Student: The target is an ArsC/Spx/MgsR family protein from Lactococcus garvieae.

Target sequence: MIYIYCDKSDNRFQKSVVWLQDHKLDFSIINPRSITTDLIFQALRVSENGFDDLLIPFEKMSSEKKEIYQFFCDDSMPVSTLLSVLRYTPMLMKSPMIFDDKNLMTGFDEYEIRKFLPRAYRELTRFR

Starting nanobody, numbered sequentially: QVQLVESGGGLVQAGGSLRLSCAASGYTFEIGIMGWFRQAPGKEREGVAAMFIDNDLPLYADSVKGRFTISRDKGKNTVYLQMDSLKPEDTATYYCAALGLDDDGEQRLHWGQGTQVTVSS

Folding the sequences together gives this model.
Amino acid sequence: MIYIYCDKSDNRFQKSVVWLQDHKLDFSIINPRSITTDLIFQALRVSENGFDDLLIPFEKMSSEKKEIYQFFCDDSMPVSTLLSVLRYTPMLMKSPMIFDDKNLMTGFDEYEIRKFLPRAYRELTRFR
Amino acid sequence: QVQLVESGGGLVQAGGSLRLSCAASGYTFEIGIMGWFRQAPGKEREGVAAMFIDNDLPLYADSVKGRFTISRDKGKNTVYLQMDSLKPEDTATYYCAALGLDDDGEQRLHWGQGTQVTVSS
């Protein structure tokens, strides 16, 4: 199952949805009210760089977001606790966030989104 | 609009105890976390303790672990901070904070007015 997390419906979210629909891929939309610790953990498991791939870079956070992050997202904190924090502070995460059992993409990139296609389709198209 | 009302601050000698309380009212959205921050003069505001409202899981800053205890009344949005073995460096204005999602899914951090805690040596 492909999940697309979106904090707000913006151009990158809309491009992602249109692209998935055009390629006849099934997906589920997740928002701040429907995000769960299990879904955040699924995205974490398929990330290359762990929470750094999920979180807005600290230097790009607003001052309010920085204050929340510095207290609630301590480096020594257990993973399960940090997942619970992010469930209640989803605005600290990048948006849109697209993931399945194997892949994660944050934002929209016309070439990176192709990794959600079936393997056979990707192999046929990579010579272009 | 969320209103947070703190009480229990004061002057105490080092080694003493204080108990702060905070009641949240007047809100139309779901509060997920309540807790305490503090700010000493000339310093940045820092987190002290917080609690997840759905499972009562506490979080503590390293500087207060073992000395401070956060708790709440079940079924109410009221949290308490029991402060034991107080030190002069605990002197600060203590603010209650509530973190939750509004009806539009927007994350909101709400602050109380602050209560002064002064620990004399």
């Amino acid at each position: 199952m492909i999940y697309i997390y979106c904090d707000k419906s913006d151009n990158r979210f809309q491009k992602s949805v249109v692209w998935l629909q055009d390629h006849k891929l099934d997906f589920s939309i997740i928002n701040p009210r429907s995000i769960t610790t299990d879904l955040i953990f699924q995205a974490l498991r398929v990330s290359e760089n762990g929470f750094d791939d999920l979180l807005i870079p600290f230097e790009k956070m607003s001052s309010e977001k920085k204050e929340i992050y510095q207290f609630f997202c301590d480096d020594s904190m257990p993973v399960s606790t940090l997942l619970s924090v992010l469930r209640y502070t989803p605005m600290l995460m990048k948006s849109p966030m697209i993931f399945d059992d194997k892949n994660l993409m944050t934002g929209f990139d016309e070439y990176e989104i192709r990794k959600f296609l079936p393997r056979a389709y990707r192999e046929l198209t990579r010579f272009r | 609009q969320v209103q947070l009302v703190e009480s229990g601050g004061g002057l105490v000698q080092a080694g003493g105890s204080l108990r702060l309380s905070c009641a949240a009212s007047g809100y139309t959205f779901e509060i997920g976390i309540m807790g305490w921050f503090r700010q000493a003069p000339g310093k940045e505001r820092e987190g002290v303790a917080a609690m997840f409202i759905d499972n009562d899981l506490p979080l503590y800053a390293d500087s207060v672990k073992g000395r401070f205890t956060i708790s709440r009344d079940k079924g109410k949005n009221t949290v308490y901070l029991q402060m034991d073995s107080l030190k002069p460096e605990d002197t600060a204005t203590y603010y209650c904070a509530a973190l939750g999602l509004d009806d539009d899914g927007e994350q909101r951090l709400h602050w109380g007015q602050g209560t002064q805690v002064t620990v004399s040596s």

Tutor: All structures and binding effects discussed here are computed, not measured.

Student: The first variant is D54E in the nanobody's CDR2, where D54 hydrogen-bonds to target Y88 and rests against it. What happens?

Tutor: Predicted binding is essentially unchanged, so the starting design remains the baseline. E54 keeps both interactions, suggesting there is room for a longer acidic side chain.

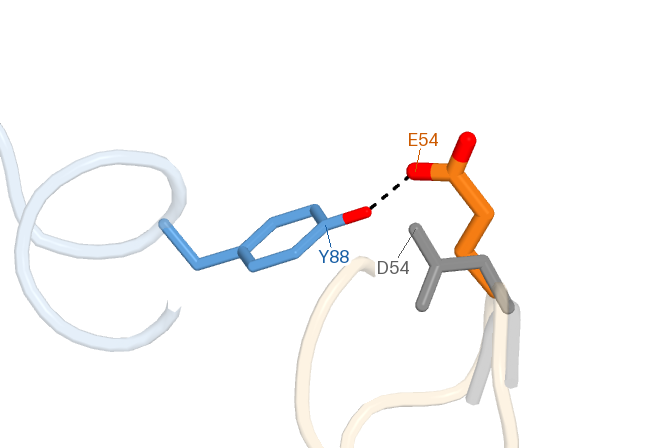
D54E beside target Y88, with the old side chain gray, the new one orange and target residues blue. The close-ups each come from a single predicted structure, whose polar contacts are dashed; the text follows the consensus of the predictions, so the two can differ.

Student: What about G32I/D104N? G32 in CDR1 only grazes target Y88, and D104 in CDR3 has no consistent contact.

Tutor: This variant underperforms badly in silico and yields no reliable binding arrangement. A branched side chain may crowd the glycine's position or distort its loop, but D104N could also contribute.

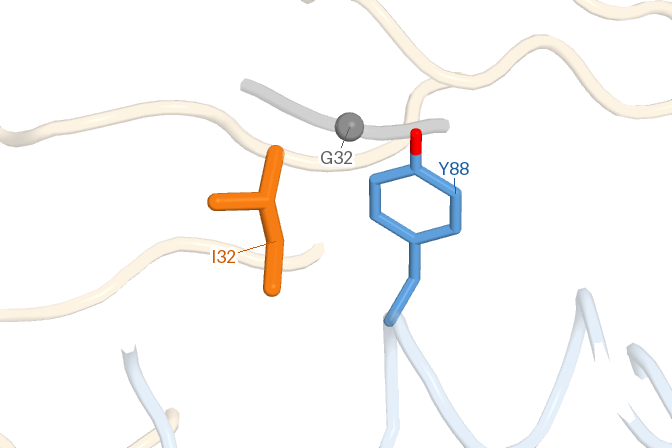
G32I near target Y88.

Student: Next is Q107N/L109M in CDR3. Q107 hydrogen-bonds to the backbone of target Y88 and touches M91. L109 lies against target E64 and I68, with a backbone hydrogen bond to E64.

Tutor: The calculation has no real preference, and the baseline stays. Both hydrogen bonds disappear, but N107 meets target P90 and M109 still covers E64 and I68. Nanobody W111 gains a hydrogen bond to E64, which may compensate.

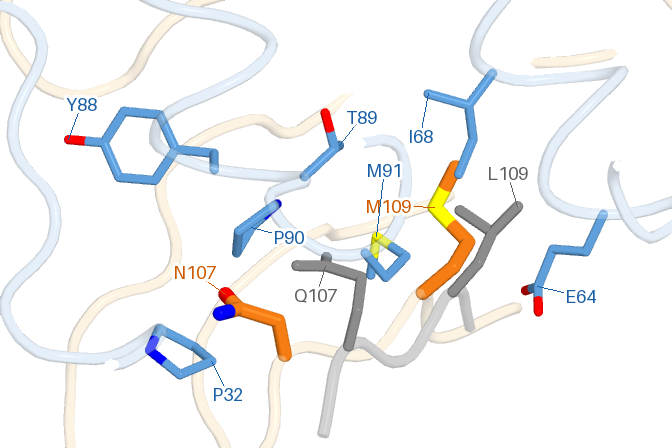
Q107N/L109M with target P32, E64, I68 and Y88 through M91.

Student: And F52Y/L99Q? F52 in CDR2 sits on target S84, V85 and Y88, while L99 in CDR3 touches target T89.

Tutor: The pair is predicted to weaken binding, and the model cannot place the nanobody with confidence. Both substitutions add polarity to hydrophobic side chains at the interface, so either could be responsible.

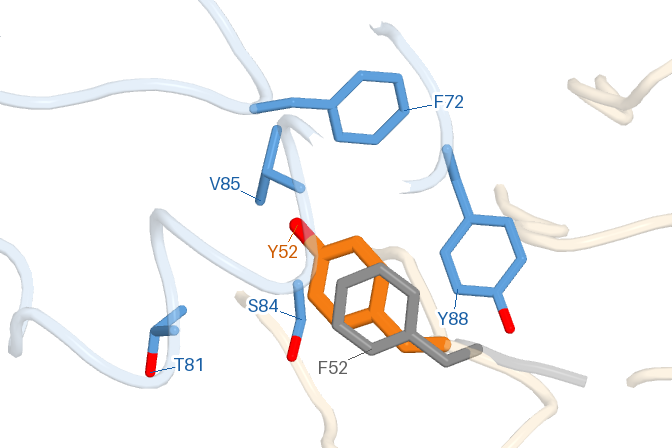
F52Y among target F72, T81, S84, V85 and Y88.

Student: Suppose it is F52S/L99Q, changing those same contacts?

Tutor: That is also disfavored by the calculation, again without a dependable structure. Serine gives up most of the ring's hydrophobic surface, but because both variants contain L99Q, neither tells us the effect of position 52 alone.

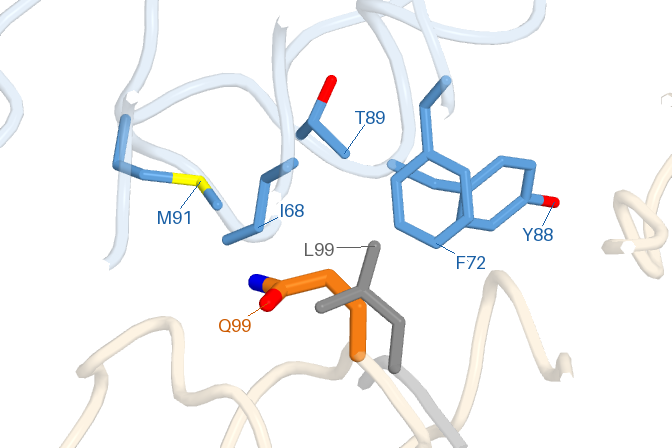
L99Q among target I68, F72, Y88, T89 and M91.

Student: How does I33T/D102E fare? I33 in CDR1 contacts target F72 and Y88, and D102 in CDR3 makes a backbone hydrogen bond with target R33.

Tutor: It performs about like the baseline in silico and is not kept. T33 retains F72 but loses Y88, and E102 preserves the bond to R33. Nanobody F52 trades target S84 for F72, while Q107 gains a hydrogen bond to the target's M91 backbone. These small adjustments may balance out.

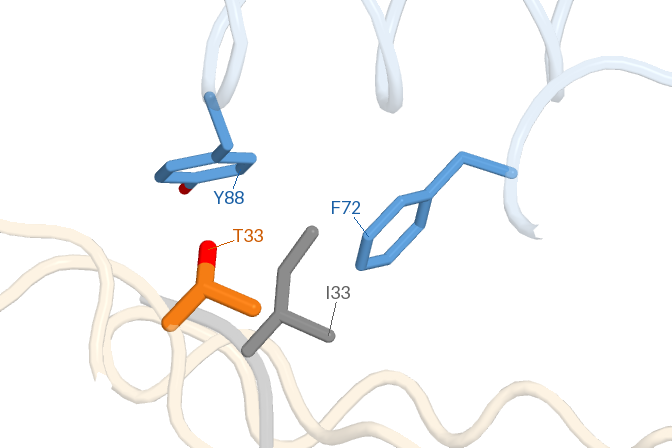
I33T beside target F72 and Y88.

Student: What does L99E do alone, replacing the leucine against target T89?

Tutor: It is expected to hurt severely, and no credible complex emerges. The target's nearby I68, F72 and M91 are hydrophobic, so a carboxylate would probably lose its surrounding water without finding a suitable partner.

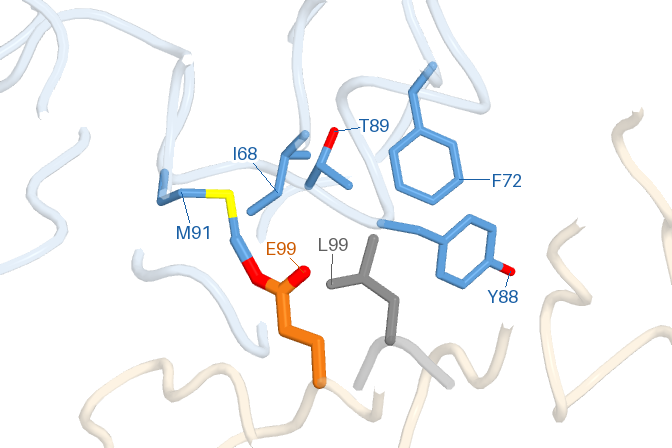
L99E among target I68, F72, Y88, T89 and M91.

Student: Now F52I/L101M. F52 covers target S84, V85 and Y88, and L101 in CDR3 touches target P32.

Tutor: The modelled interaction gets stronger, making this the new baseline. I52 keeps the phenylalanine's partners, M101 reaches target R33 as well as P32, and nanobody L57 settles against target T81. A compact hydrophobe may fit the helix better while flexible methionine extends the contact, though their contributions cannot be separated.

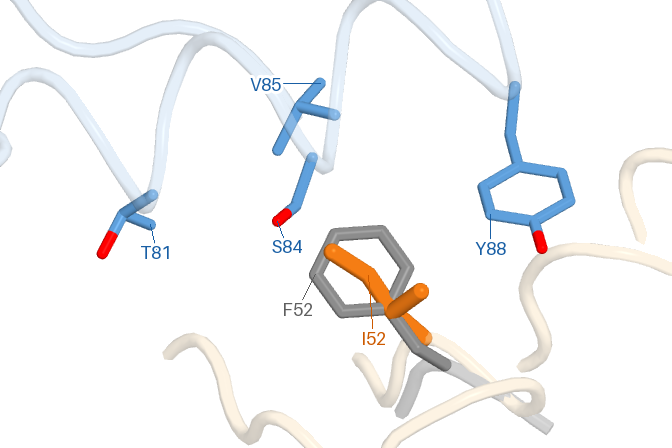
F52I against target T81, S84, V85 and Y88.

Student: From there, what about I33L/I52W? I33 touches target F72 and Y88, and I52 rests on target S84, V85 and Y88.

Tutor: The calculation strongly disfavors it. L33 loses Y88 and W52 loses S84, although nanobody Q107 gains a hydrogen bond to the Y88 backbone. Tryptophan may be too bulky here. I33T also lost Y88 without an evident penalty, which makes W52 the likelier cause, but neither substitution is isolated.

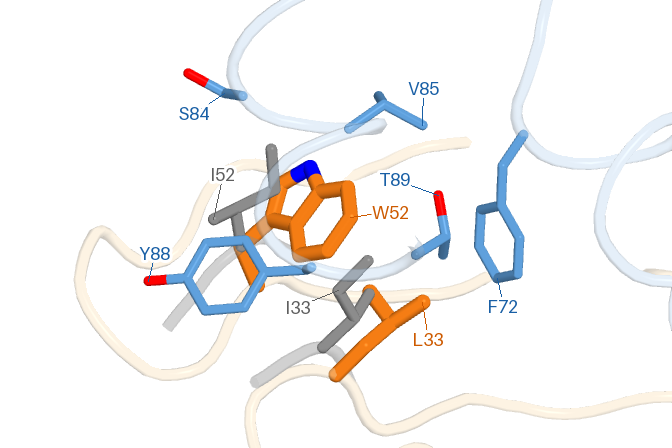
I33L/I52W with target F72, S84, V85, Y88 and T89.

Student: And L99K, putting a positive charge where leucine meets target T89?

Tutor: Predicted binding weakens sharply, with no trustworthy placement of the nanobody. Both charges now fare poorly, as do the variants containing glutamine, so this position most likely needs a nonpolar side chain.

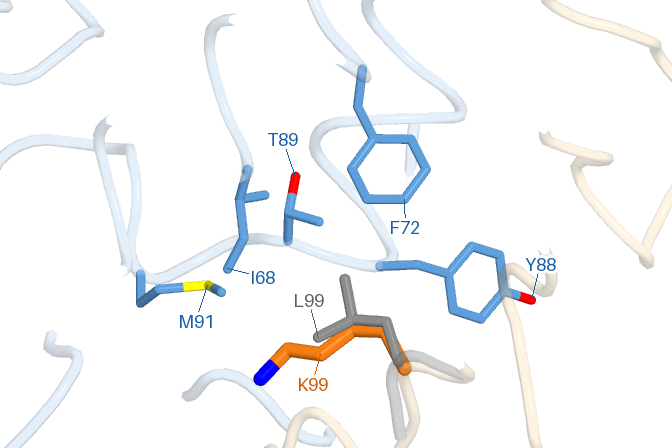
L99K among target I68, F72, Y88, T89 and M91.

Student: Next comes P58K/D103E. P58 in CDR2 has no lasting target contact, and D103 in CDR3 just brushes target R33.

Tutor: This variant outperforms the baseline in silico and replaces it. Neither new residue adds a contact. Elsewhere, framework K65 forms a salt bridge with target D74, F37 reaches target Q70, and I33 moves to target F71, while I33 and A50 both leave F72. Removing proline might let the nanobody settle differently, but the gain belongs to the pair.

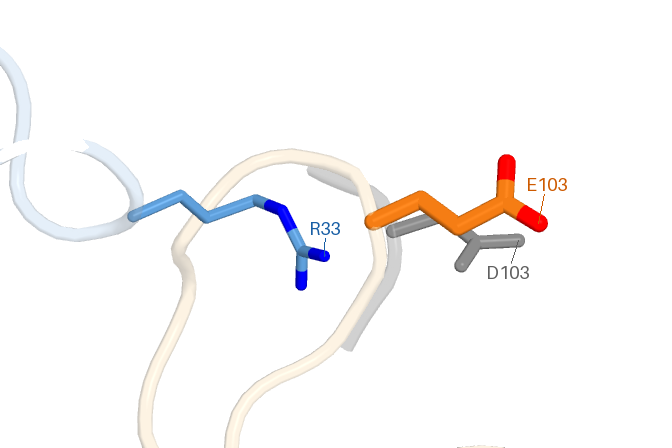
D103E near target R33.

Student: What about D54E/N55I? D54 still lies against target Y88 and hydrogen-bonds to it, while N55 hardly reaches target S84.

Tutor: The predicted effect is negligible, so the baseline holds. E54 keeps its interactions and I55 adds packing on Y88. Nanobody I33, A50 and L59 gain target F72, but contacts with target Q70, F71 and S84 are lost, perhaps cancelling any benefit.

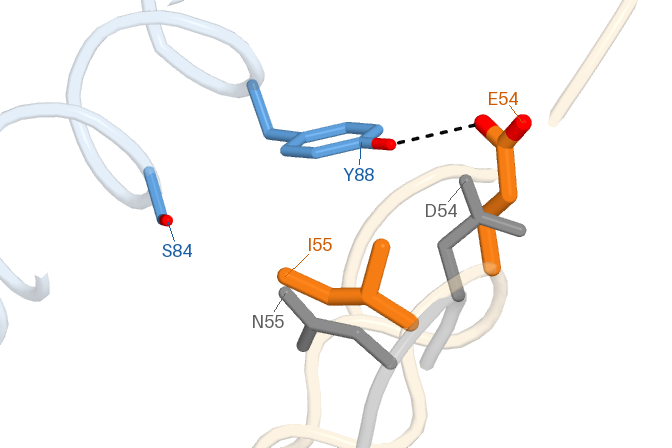
D54E/N55I beside target S84 and Y88.

Student: Then D54H/Q107L? Besides D54's bond to target Y88, this involves Q107, which now hydrogen-bonds to the target backbone at Y88 and M91 and touches P90 and M91.

Tutor: The modelled interaction becomes much weaker. Both new residues keep their packing, but their hydrogen bonds are gone and the nanobody shifts on the target. Those bonds probably help position it. The earlier Q107N variant tolerated losing the bond from 107, so the cause may be D54H, leucine's lack of polarity or the combined loss.

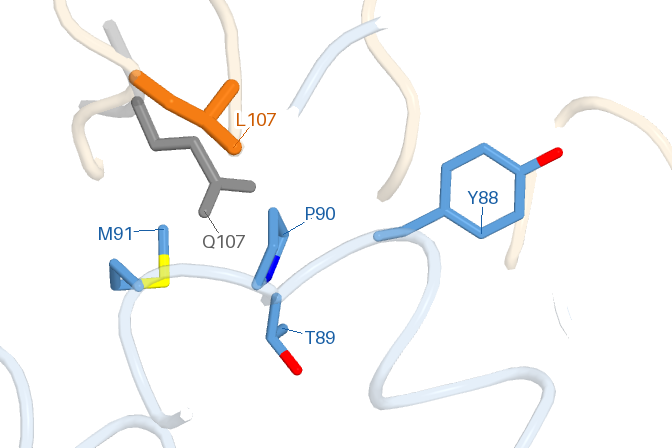
Q107L beside target Y88, T89, P90 and M91.

Student: How about D102N/G105I? D102 has its backbone hydrogen bond with target R33, and G105 lightly touches target P32 and R33.

Tutor: It is predicted to weaken binding substantially. Neither new residue holds a contact, and the salt bridge between nanobody K65 and target D74 disappears too. Since the variant with E102 was tolerated, negative charge near R33 may matter. Alternatively, CDR3 may need glycine's flexibility at 105.

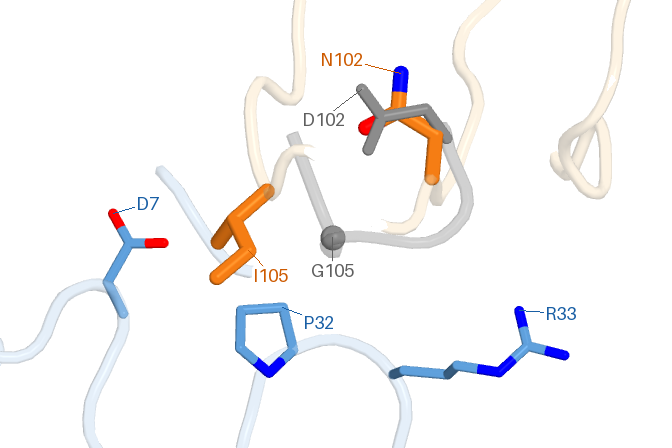
D102N/G105I near target D7, P32 and R33.

Student: What happens with G100T? That CDR3 glycine makes no regular contact with the target.

Tutor: It is expected to help, and it joins the baseline. T100 makes no steady contact either, so the contacts do not explain the gain. Threonine might restrict the loop to a useful shape.

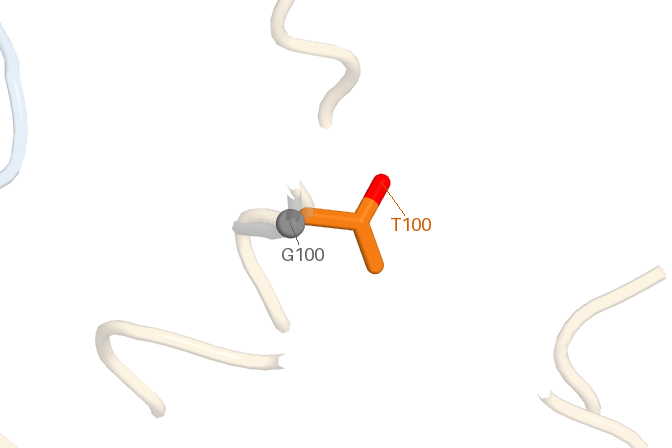
G100T, with no target residue close enough to be drawn.

Student: And D54E on this baseline, where D54 still packs against target Y88 and hydrogen-bonds to it?

Tutor: The calculation finds little difference, so D54 stays. E54 preserves both interactions, again suggesting that either acid suits this spot.

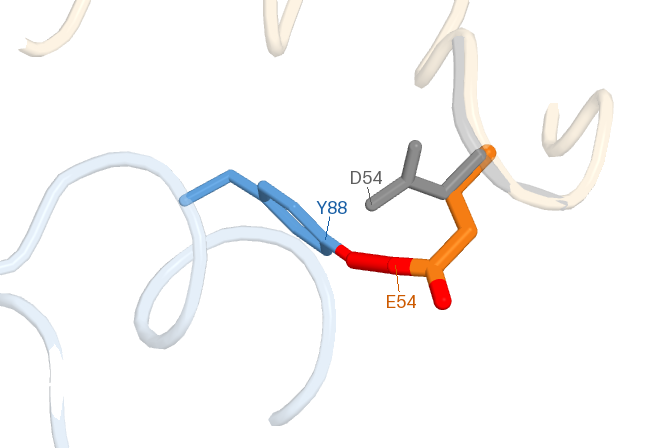
D54E next to target Y88.

Student: Which design is best overall?

Tutor: The one carrying F52I/P58K/G100T/L101M/D103E. It far outperforms the starting nanobody in silico, and its interface is predicted with confidence.

Final sequence: QVQLVESGGGLVQAGGSLRLSCAASGYTFEIGIMGWFRQAPGKEREGVAAMIIDNDLKLYADSVKGRFTISRDKGKNTVYLQMDSLKPEDTATYYCAALTMDEDGEQRLHWGQGTQVTVSS

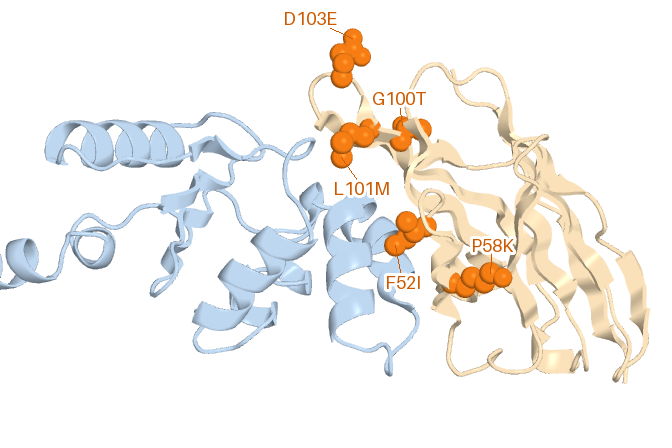
The final complex, with the target pale blue, the nanobody pale orange and side chains that differ from the start as orange spheres.

Student: What does this target want from a binder?

Tutor: The predictions favor hydrophobic coverage of its helical surface, bordered by polar contacts. Nanobody L99 lies against target I68, F71 and T89, with I33, F37, A50 and L109 also covering F71. Isoleucine suits position 52 against target S84, V85 and Y88, and methionine suits 101 against target P32, R33 and P90, though their benefit appears only as a pair.

At the edges, the models support aspartate or glutamate at 54 to hydrogen-bond with target Y88, a polar side chain at 107 near the target backbone, and an acid at 102 near target R33. Nanobody R45, K65 and E106 form salt bridges with target E67, D74 and K8, respectively, although none is probed by substitution. T100 and the P58K/D103E pair are favored without adding direct contacts.

The clearest thing to avoid is charge at 99. With less certainty, because these substitutions come in pairs, the predictions also argue against glutamine at 99, tryptophan at 52, isoleucine in place of G32 or G105, and removing the hydrogen bonds from 54 and 107 together.